Shaping a minibinder for a metal-dependent transcriptional regulator

A tyrosine, offering both an aromatic face and a hydroxyl group, stands out on a helical surface where nonpolar side chains mingle with arginines and glutamates. This surface belongs to our target, a metal-dependent transcriptional regulator from Thermotogota.

Target sequence, possibly a single domain of the protein: MGRGRKKVLTPALEDYLVVIYDIQNKQPAARISSIARRVGVSLPSVTNAVRRLADLGYVNYEKYGLIVLTPKGKRKAQNMKVLQRRIGNFFHYVIGVSEDIAEKLARHLSHFLNTKTRQRIRNFYKIIVDFDPSRAEELRAFIEESRRLVNASTLPPDVLQDLESGAPEDETEEEEE

Starting binder, 63 residues with three helices: SSSSEKVEVSGGLMFLMLNSPKYAKRVLKKMKESGKALEPKQKKKVLKAIEQVEKEMELEEEE

In silico complex, binder last:
Amino acid sequence: MGRGRKKVLTPALEDYLVVIYDIQNKQPAARISSIARRVGVSLPSVTNAVRRLADLGYVNYEKYGLIVLTPKGKRKAQNMKVLQRRIGNFFHYVIGVSEDIAEKLARHLSHFLNTKTRQRIRNFYKIIVDFDPSRAEELRAFIEESRRLVNASTLPPDVLQDLESGAPEDETEEEEE
Amino acid sequence: SSSSEKVEVSGGLMFLMLNSPKYAKRVLKKMKESGKALEPKQKKKVLKAIEQVEKEMELEEEE
């Protein structure tokens, strides 16, 4: 009996589950080699991750080393993609950060959110889903106004740098974006 | 005119359409009646989001 037995779906395993889900949208089953290529890791690393996912009930082995999601695995991957979509859309469309940055934030944040926080996010979006047209239009108008005001309130990098310490490095990082 | 005018939208409109199928369908209908259509990449995102969100709503009703 090993110390620190892993009975939970870790962030790394969640990433594998989402990758397997994406592959199965185009193919009936996922090959370990295809997973390894998508994630950018060794075949033994994928084999270990898939074994753990199978132990947790998220995937099954098929003939010839093929991997398929169980119904539990499919539901979990779908839920992860929903969460990542909601977080990404918020940062990109409401806050106004670039699509690439929003996607990176969504992936990372989705792993750190506990069950209660995920539920609060889900419930917030259910409220939006249930809005009648006048309520939806009010939210749309607020978002458009808020983006306009944020753009007008954002200090130029050189001005912001002078206020904080005069360090020039911040200018370089923003321009490389 | 002989073809729909393609329109790119951003910010609040995309946010609402990606998160509310009812709102998205209403906007798409009004655009079509006005001879307009979403830019193809945005249209694909919106149609996919309608499908995904409606499926999510069905699963929640079973609980």

All structures here, and all verdicts on binding, are computed rather than measured. Each design is made from the best one so far, the working design, and compared with it.

Design 1 makes G11->P in binder helix 1, where the glycine only grazes target Y93 (that tyrosine), I143, E144 and R147. Which binds more tightly, this variant or the starting binder?

Prediction: The variant, which becomes the working design. Proline rests against target Y93 and R147. Its ring probably supplies surface that glycine lacks, and may steady the start of the helix.

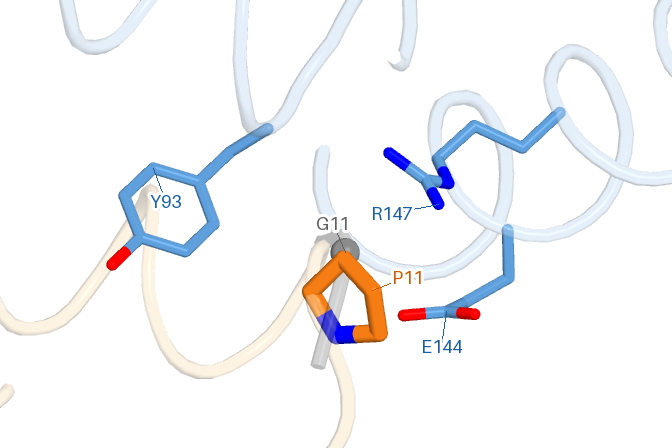
G11->P beside target Y93, E144 and R147, with the old side chain gray, the new one orange and target residues blue. In every panel, a dashed line is a polar contact in that particular model; some don't hold up in repeat predictions, and the text doesn't count them.

Design 2 makes K55->Q in helix 3, where the lysine lightly brushes target Q78. Could this give the binder a tighter hold?

Prediction: No, the modelled hold stays similar, and K55 remains. Glutamine finds no lasting partner, suggesting that this position contributes little.

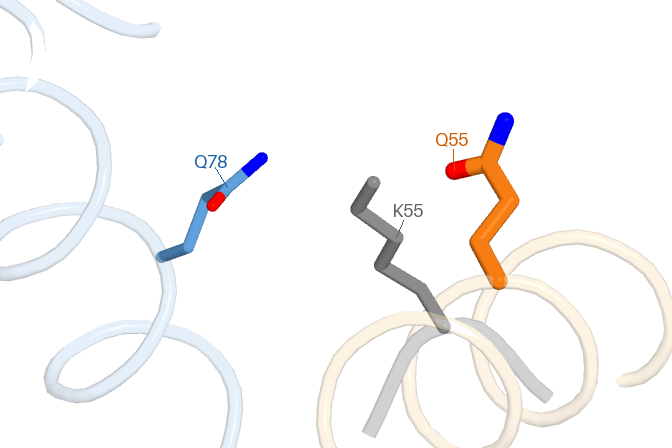
K55->Q beside target Q78.

Design 3 combines V53->K, E60->A and E63->R. In helix 3, V53 skims target R85 and V129, and E60 skims target R122 and K126; E63, at the binder's tail, has no stable contact. Would adopting this variant improve our hit?

Prediction: No, it is a large setback. Binder K53 lies near the like charge of target R86, A60 and R63 have no steady partners, and binder M57 leaves target V129, although binder F15 gains target F90. Repulsion is a plausible cause, but the three substitutions are not separated.

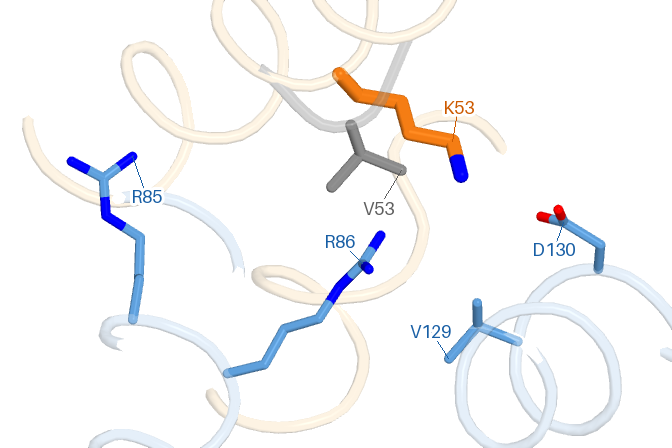
V53->K among target R85, R86, V129 and D130.

Design 4 makes E63->A alone, trimming that unengaged tail glutamate. Which binds more tightly, the variant or the working design?

Prediction: Neither; they are computed to be about equivalent, so E63 stays. Alanine is just as detached from the target, which probably explains the tie.

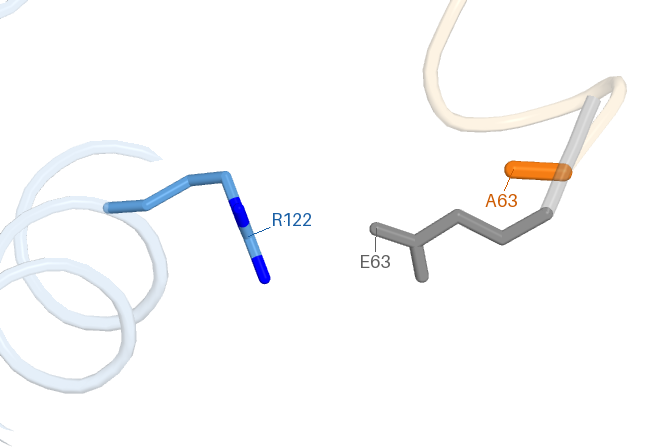
E63->A with target R122.

Design 5 makes S10->N in the loop before helix 1, where serine hydrogen-bonds to target E144. Could asparagine tighten the hold?

Prediction: No, a looser hold is expected. Asparagine touches E144 without the hydrogen bond, perhaps because its amide cannot match the short hydroxyl's geometry. Elsewhere, binder F15 meets target F90 and binder L18 gains a backbone hydrogen bond with target R85, while binder M57 loses target V129.

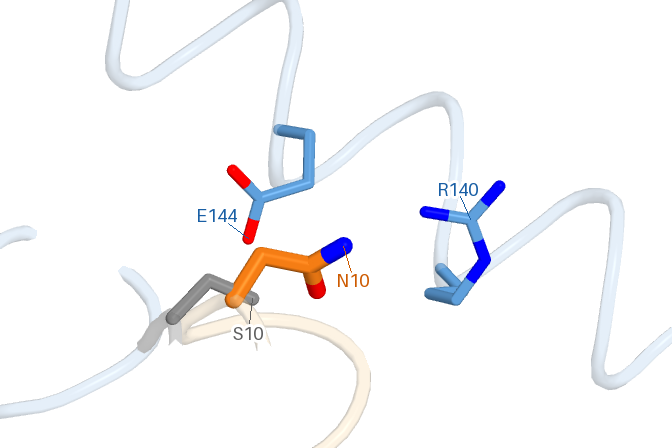
S10->N beside target R140 and E144.

Design 6 makes K45->R in helix 3, where lysine forms a salt bridge with target E99. Would this swap improve our hit?

Prediction: No, it is a lateral change, and K45 stays. Arginine keeps the bridge and adds a hydrogen bond to target Y93. Either positive side chain seems to serve, and the extra bond brings no evident benefit.

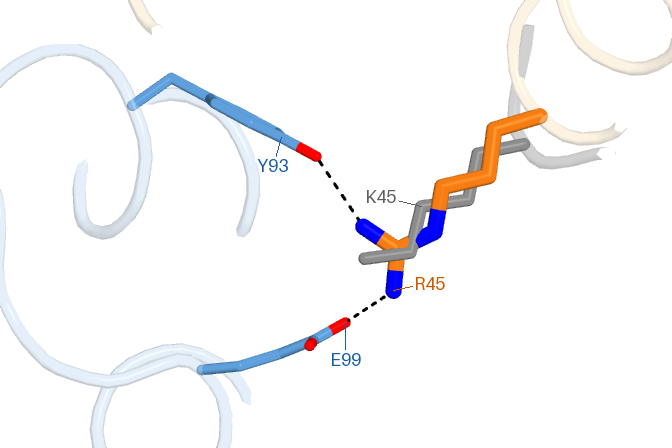
K45->R with target Y93 and E99.

Design 7 makes E56->P in helix 3. The glutamate lies against target V82 and pairs with target R86. Of the variant and the working design, which binds more tightly?

Prediction: The working design, by a wide computed margin. Proline loses the salt bridge and meets target Q78 instead. The pose shifts: binder F15, L18 and A49 gain target F90, N89 and R85 respectively, and binder M57 leaves target V129. Proline has no backbone NH, so it probably distorts the helix as well as removing a useful charge.

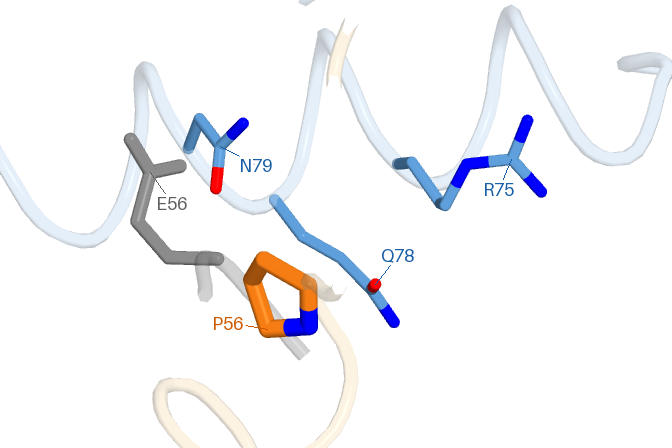
E56->P near target R75, Q78 and N79, with the old binder overlaid on the new pose.

Design 8 combines S10->I, R26->H and K55->R. Loop residue S10 hydrogen-bonds to target E144, R26 in helix 2 leans on target P133, and K55 in helix 3 grazes target Q78. Could the trio give a tighter hold?

Prediction: No, the modelled hold is looser. Isoleucine touches E144 without a hydrogen bond, histidine hardly reaches P133, and arginine has no steady partner. The lost bond echoes design 5, though the other substitutions may share the blame.

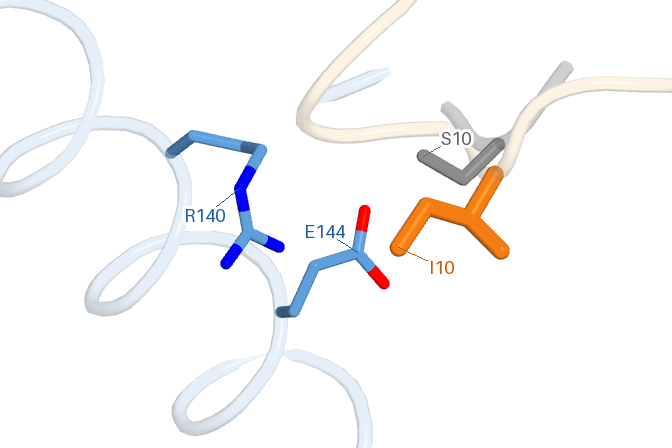
S10->I beside target R140 and E144.

Design 9 combines G12->A, E56->D and L59->F. In helix 1, the G12 backbone hydrogen-bonds to target E144. In helix 3, E56 contacts target V82 and R86, and L59 just reaches target Q78. Would switching to this variant improve our hit?

Prediction: Yes, an improvement, and all three are carried forward. Alanine nestles against target I143 and E144. Aspartate keeps V82 and bridges to target R85, while binder E60 takes up R86. Phenylalanine spreads across target R75, Q78 and N79. Added packing and rearranged charge pairs could both help, and no single substitution can claim the gain.

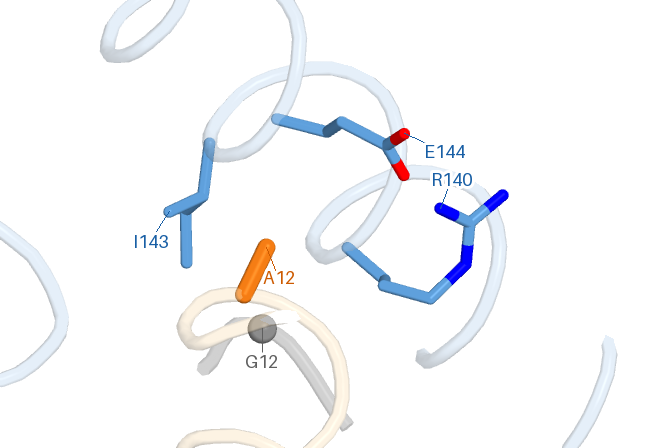
G12->A beside target R140, I143 and E144.

Design 10 makes F59->P, replacing the helix 3 ring that covers target R75, Q78 and N79. Which binds more tightly, the variant or the working design?

Prediction: The working design is expected to bind far more tightly. Proline makes no lasting contact, binder Q52 and D56 lose target R85, and binder E60 loses target R86. The damage likely reflects both the missing ring and a disturbed helix.

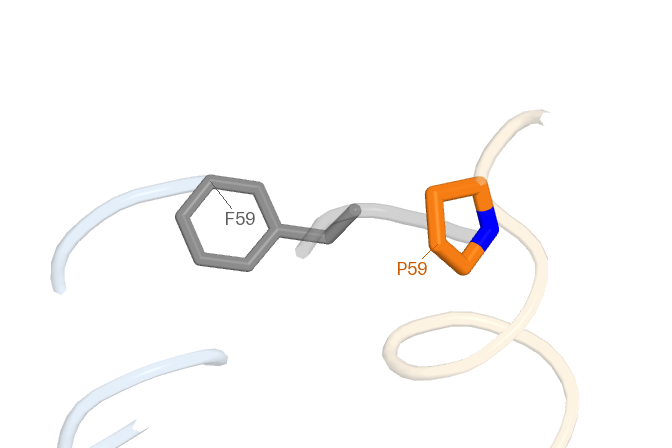
F59->P, with the old binder overlaid on the new pose and no target residue near enough to draw.

Design 11 makes N19->T in helix 1, where asparagine sits against target Y125. Could threonine give a firmer grip?

Prediction: Yes, the computed grip is tighter, and T19 joins the working design. It keeps Y125 and adds target I128. Threonine's methyl group probably suits these largely nonpolar neighbors better than an amide does.

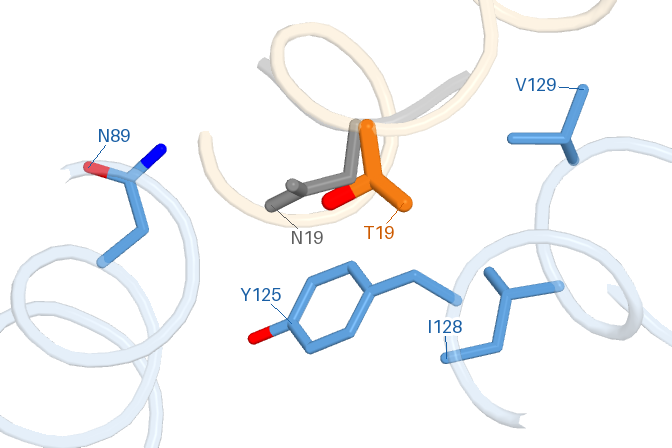
N19->T among target N89, Y125, I128 and V129.

Design 12 makes S20->D in the loop after helix 1, where serine hydrogen-bonds to the backbone of target V129. Would this exchange improve our hit?

Prediction: No, a major setback. Aspartate touches V129 but loses the bond, and binder L16, R26 and F59 lose target A136, P133 and N79 respectively. A likely reason is that a carboxylate cannot donate a hydrogen bond as a hydroxyl can.

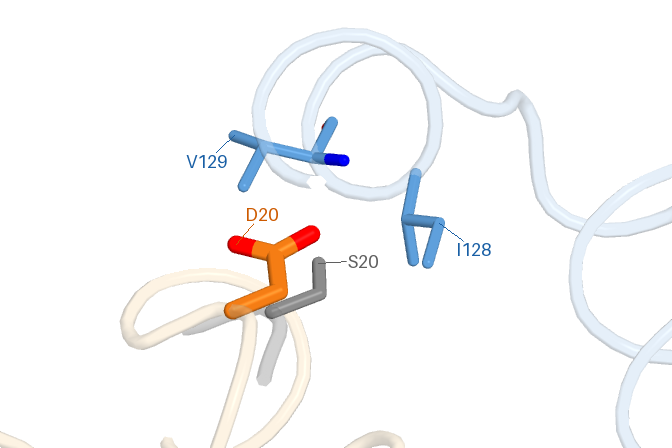
S20->D beside target I128 and V129.

Design 13 makes M57->K in helix 3, where methionine lies on target K126 and V129. Set against the working design, which binds more tightly?

Prediction: The working design, with a large modelled advantage. Lysine finds no stable contact and binder S20 loses its bond to V129, though binder P11 and F15 pick up target Y93 and F90. A positive charge probably fits poorly beside a valine and another lysine.

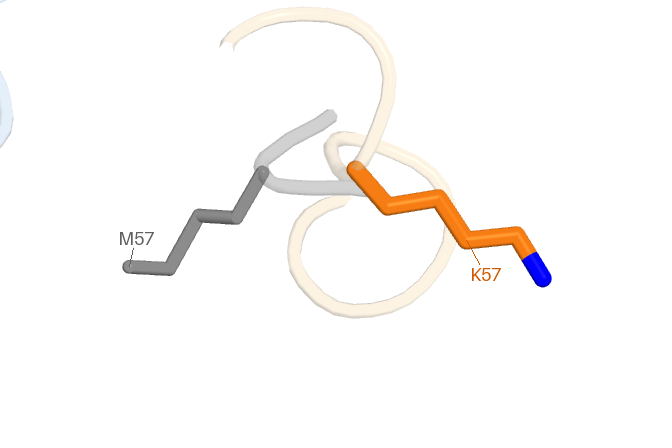
M57->K, with the old binder overlaid on the new pose and no target residue within drawing range.

Design 14 combines L16->F, F59->L and E61->Y. L16 in helix 1 contacts target A136, L139 and R140. In helix 3, F59 covers target R75, Q78 and N79, and E61 brushes target R122. Could these tighten the hold?

Prediction: No, the expected hold is much looser. Binder F16 keeps leucine's partners and adds target I128, and binder S10 regains its bond to target E144, but L59 retains only Q78 and Y61 has no steady partner. Crowding at 16 or reduced coverage at 59 could be responsible; this design cannot tell them apart.

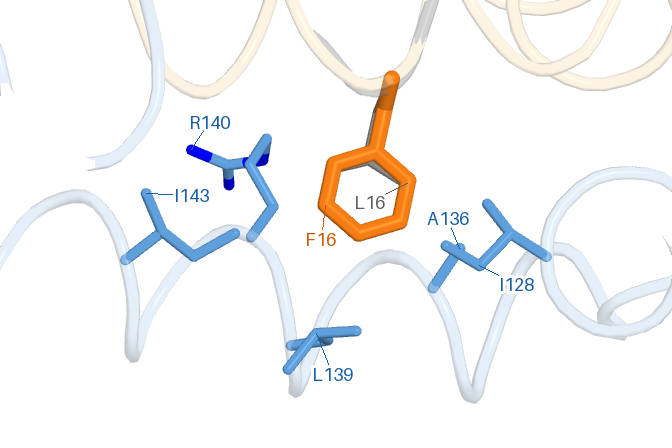
L16->F among target I128, A136, L139, R140 and I143.

Design 15 makes S20->F, at the loop serine bonded to the target V129 backbone. Would taking this variant improve our hit?

Prediction: No, it falls far behind. The ring lies against target I128 and V129, and binder P11 gains target Y93, but the hydrogen bond is gone. Binder M57, F59 and E60 also lose target V129, N79 and R86 respectively. Together with design 12, this suggests that the position needs a small hydrogen-bond donor.

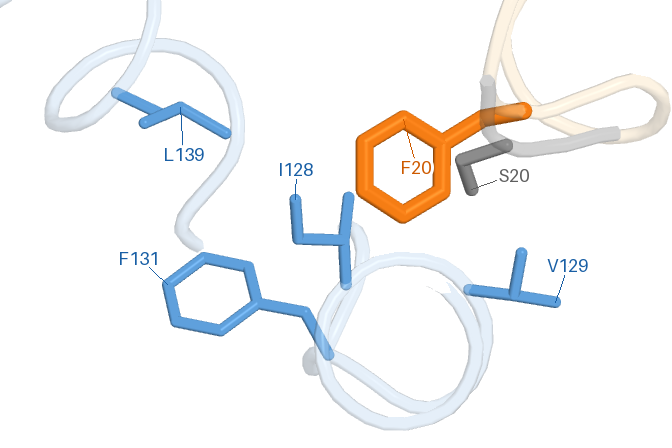
S20->F among target I128, V129, F131 and L139.

Design 16 makes M57->I, at the helix 3 methionine resting on target K126 and V129. Which binds more tightly, variant or working design?

Prediction: Neither; they look equivalent in the models, and M57 stays. Isoleucine keeps V129 but not K126, and binder E63 gains a hydrogen bond to target N79. Given the lysine result, nonpolar character seems to matter more here than exact shape.

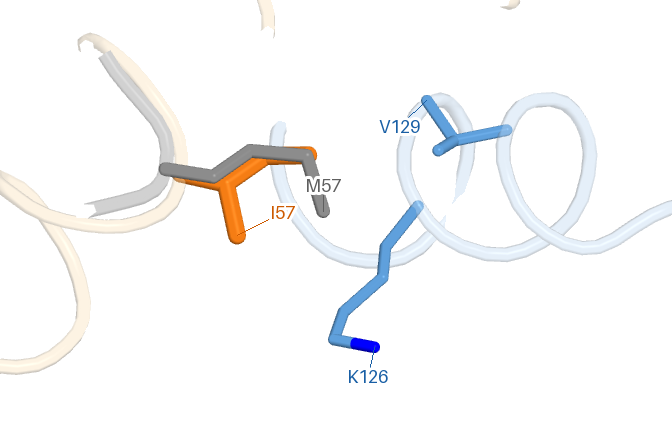
M57->I beside target K126 and V129.

Design 17 makes E63->D at the tail, which now grazes target N79. Could the shorter acid give a tighter hold?

Prediction: No, the computed hold is similar, so E63 remains. Aspartate only skims target R75 and N79, consistent with a peripheral position.

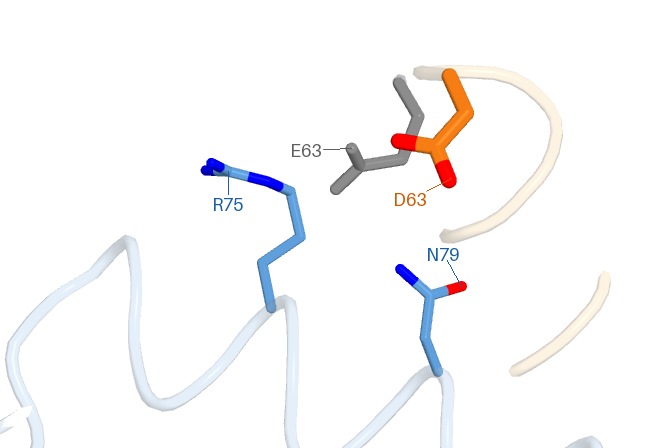
E63->D near target R75 and N79.

Design 18 makes P21->V at the start of helix 2, where proline has no persistent target contact. Would this replacement improve our hit?

Prediction: No, a large setback. Valine has no steady contact either, so direct contacts do not explain it. Binder S20 and M57 lose target V129 and binder E60 loses target R86, while binder P11 and F15 gain target Y93 and F90. Proline may hold the turn that positions S20.

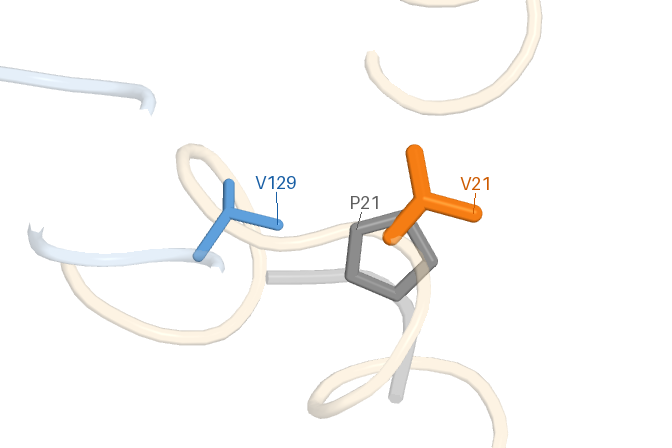
P21->V with target V129.

Design 19 makes F15->Q in helix 1, where the ring sits among target N89, Y93, V94, Y125, I128 and I143. Which binds more tightly, this variant or the working design?

Prediction: The working design, by a wide predicted margin. The variant cannot be placed reliably on the target, so its contacts are unknown. A polar amide presumably cannot replace the ring in this mostly hydrophobic pocket.

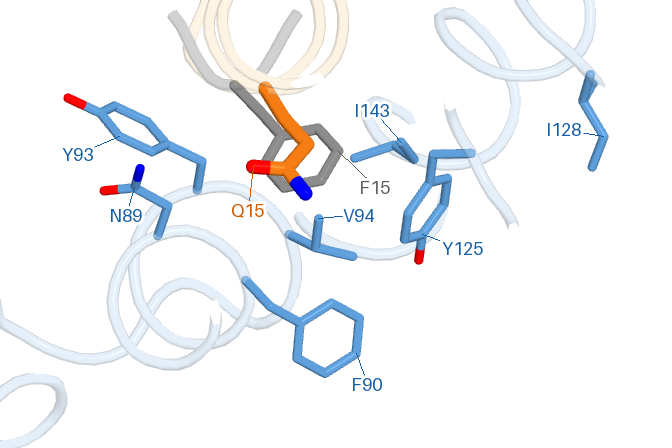
F15->Q with target N89, F90, Y93, V94, Y125, I128 and I143.

The best overall is design 11, carrying G11->P, G12->A, N19->T, E56->D and L59->F. It is predicted to bind far better than the starting binder, and its interface is modelled with confidence.

Final sequence: SSSSEKVEVSPALMFLMLTSPKYAKRVLKKMKESGKALEPKQKKKVLKAIEQVEKDMEFEEEE

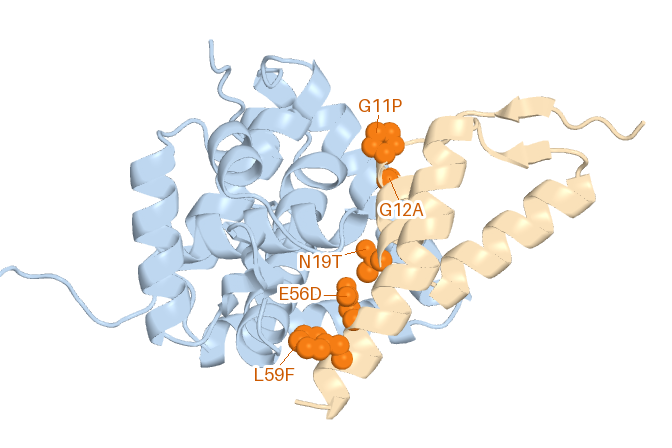
The final complex, with the target pale blue, the binder pale orange and side chains that differ from the start as orange spheres.

The predictions favor a largely nonpolar face on binder helix 1, built around an aromatic F15 in the pocket lined by target Y93, V94, Y125, I128 and I143. Binder M14 and L18 lean on Y93, and L16 lies against target A136, L139 and R140. Compact side chains complete this face: proline at 11, threonine at 19 and, as part of a joint change, alanine at 12. The models also prefer small hydroxyls at binder positions 10 and 20, and proline at 21.

On helix 3, they favor a nonpolar residue at 57 against target V129, an aromatic ring at 59 across target R75, Q78 and N79, and acids at 56 and 60 facing target R85, R86 and R122. Either lysine or arginine at 45 pairs with target E99, while the single substitutions at 55 and 63 make little difference. The predictions argue against proline within helix 3, positive charge at 57 and possibly 53, an acid or a bulky ring at 20, and a polar replacement for F15.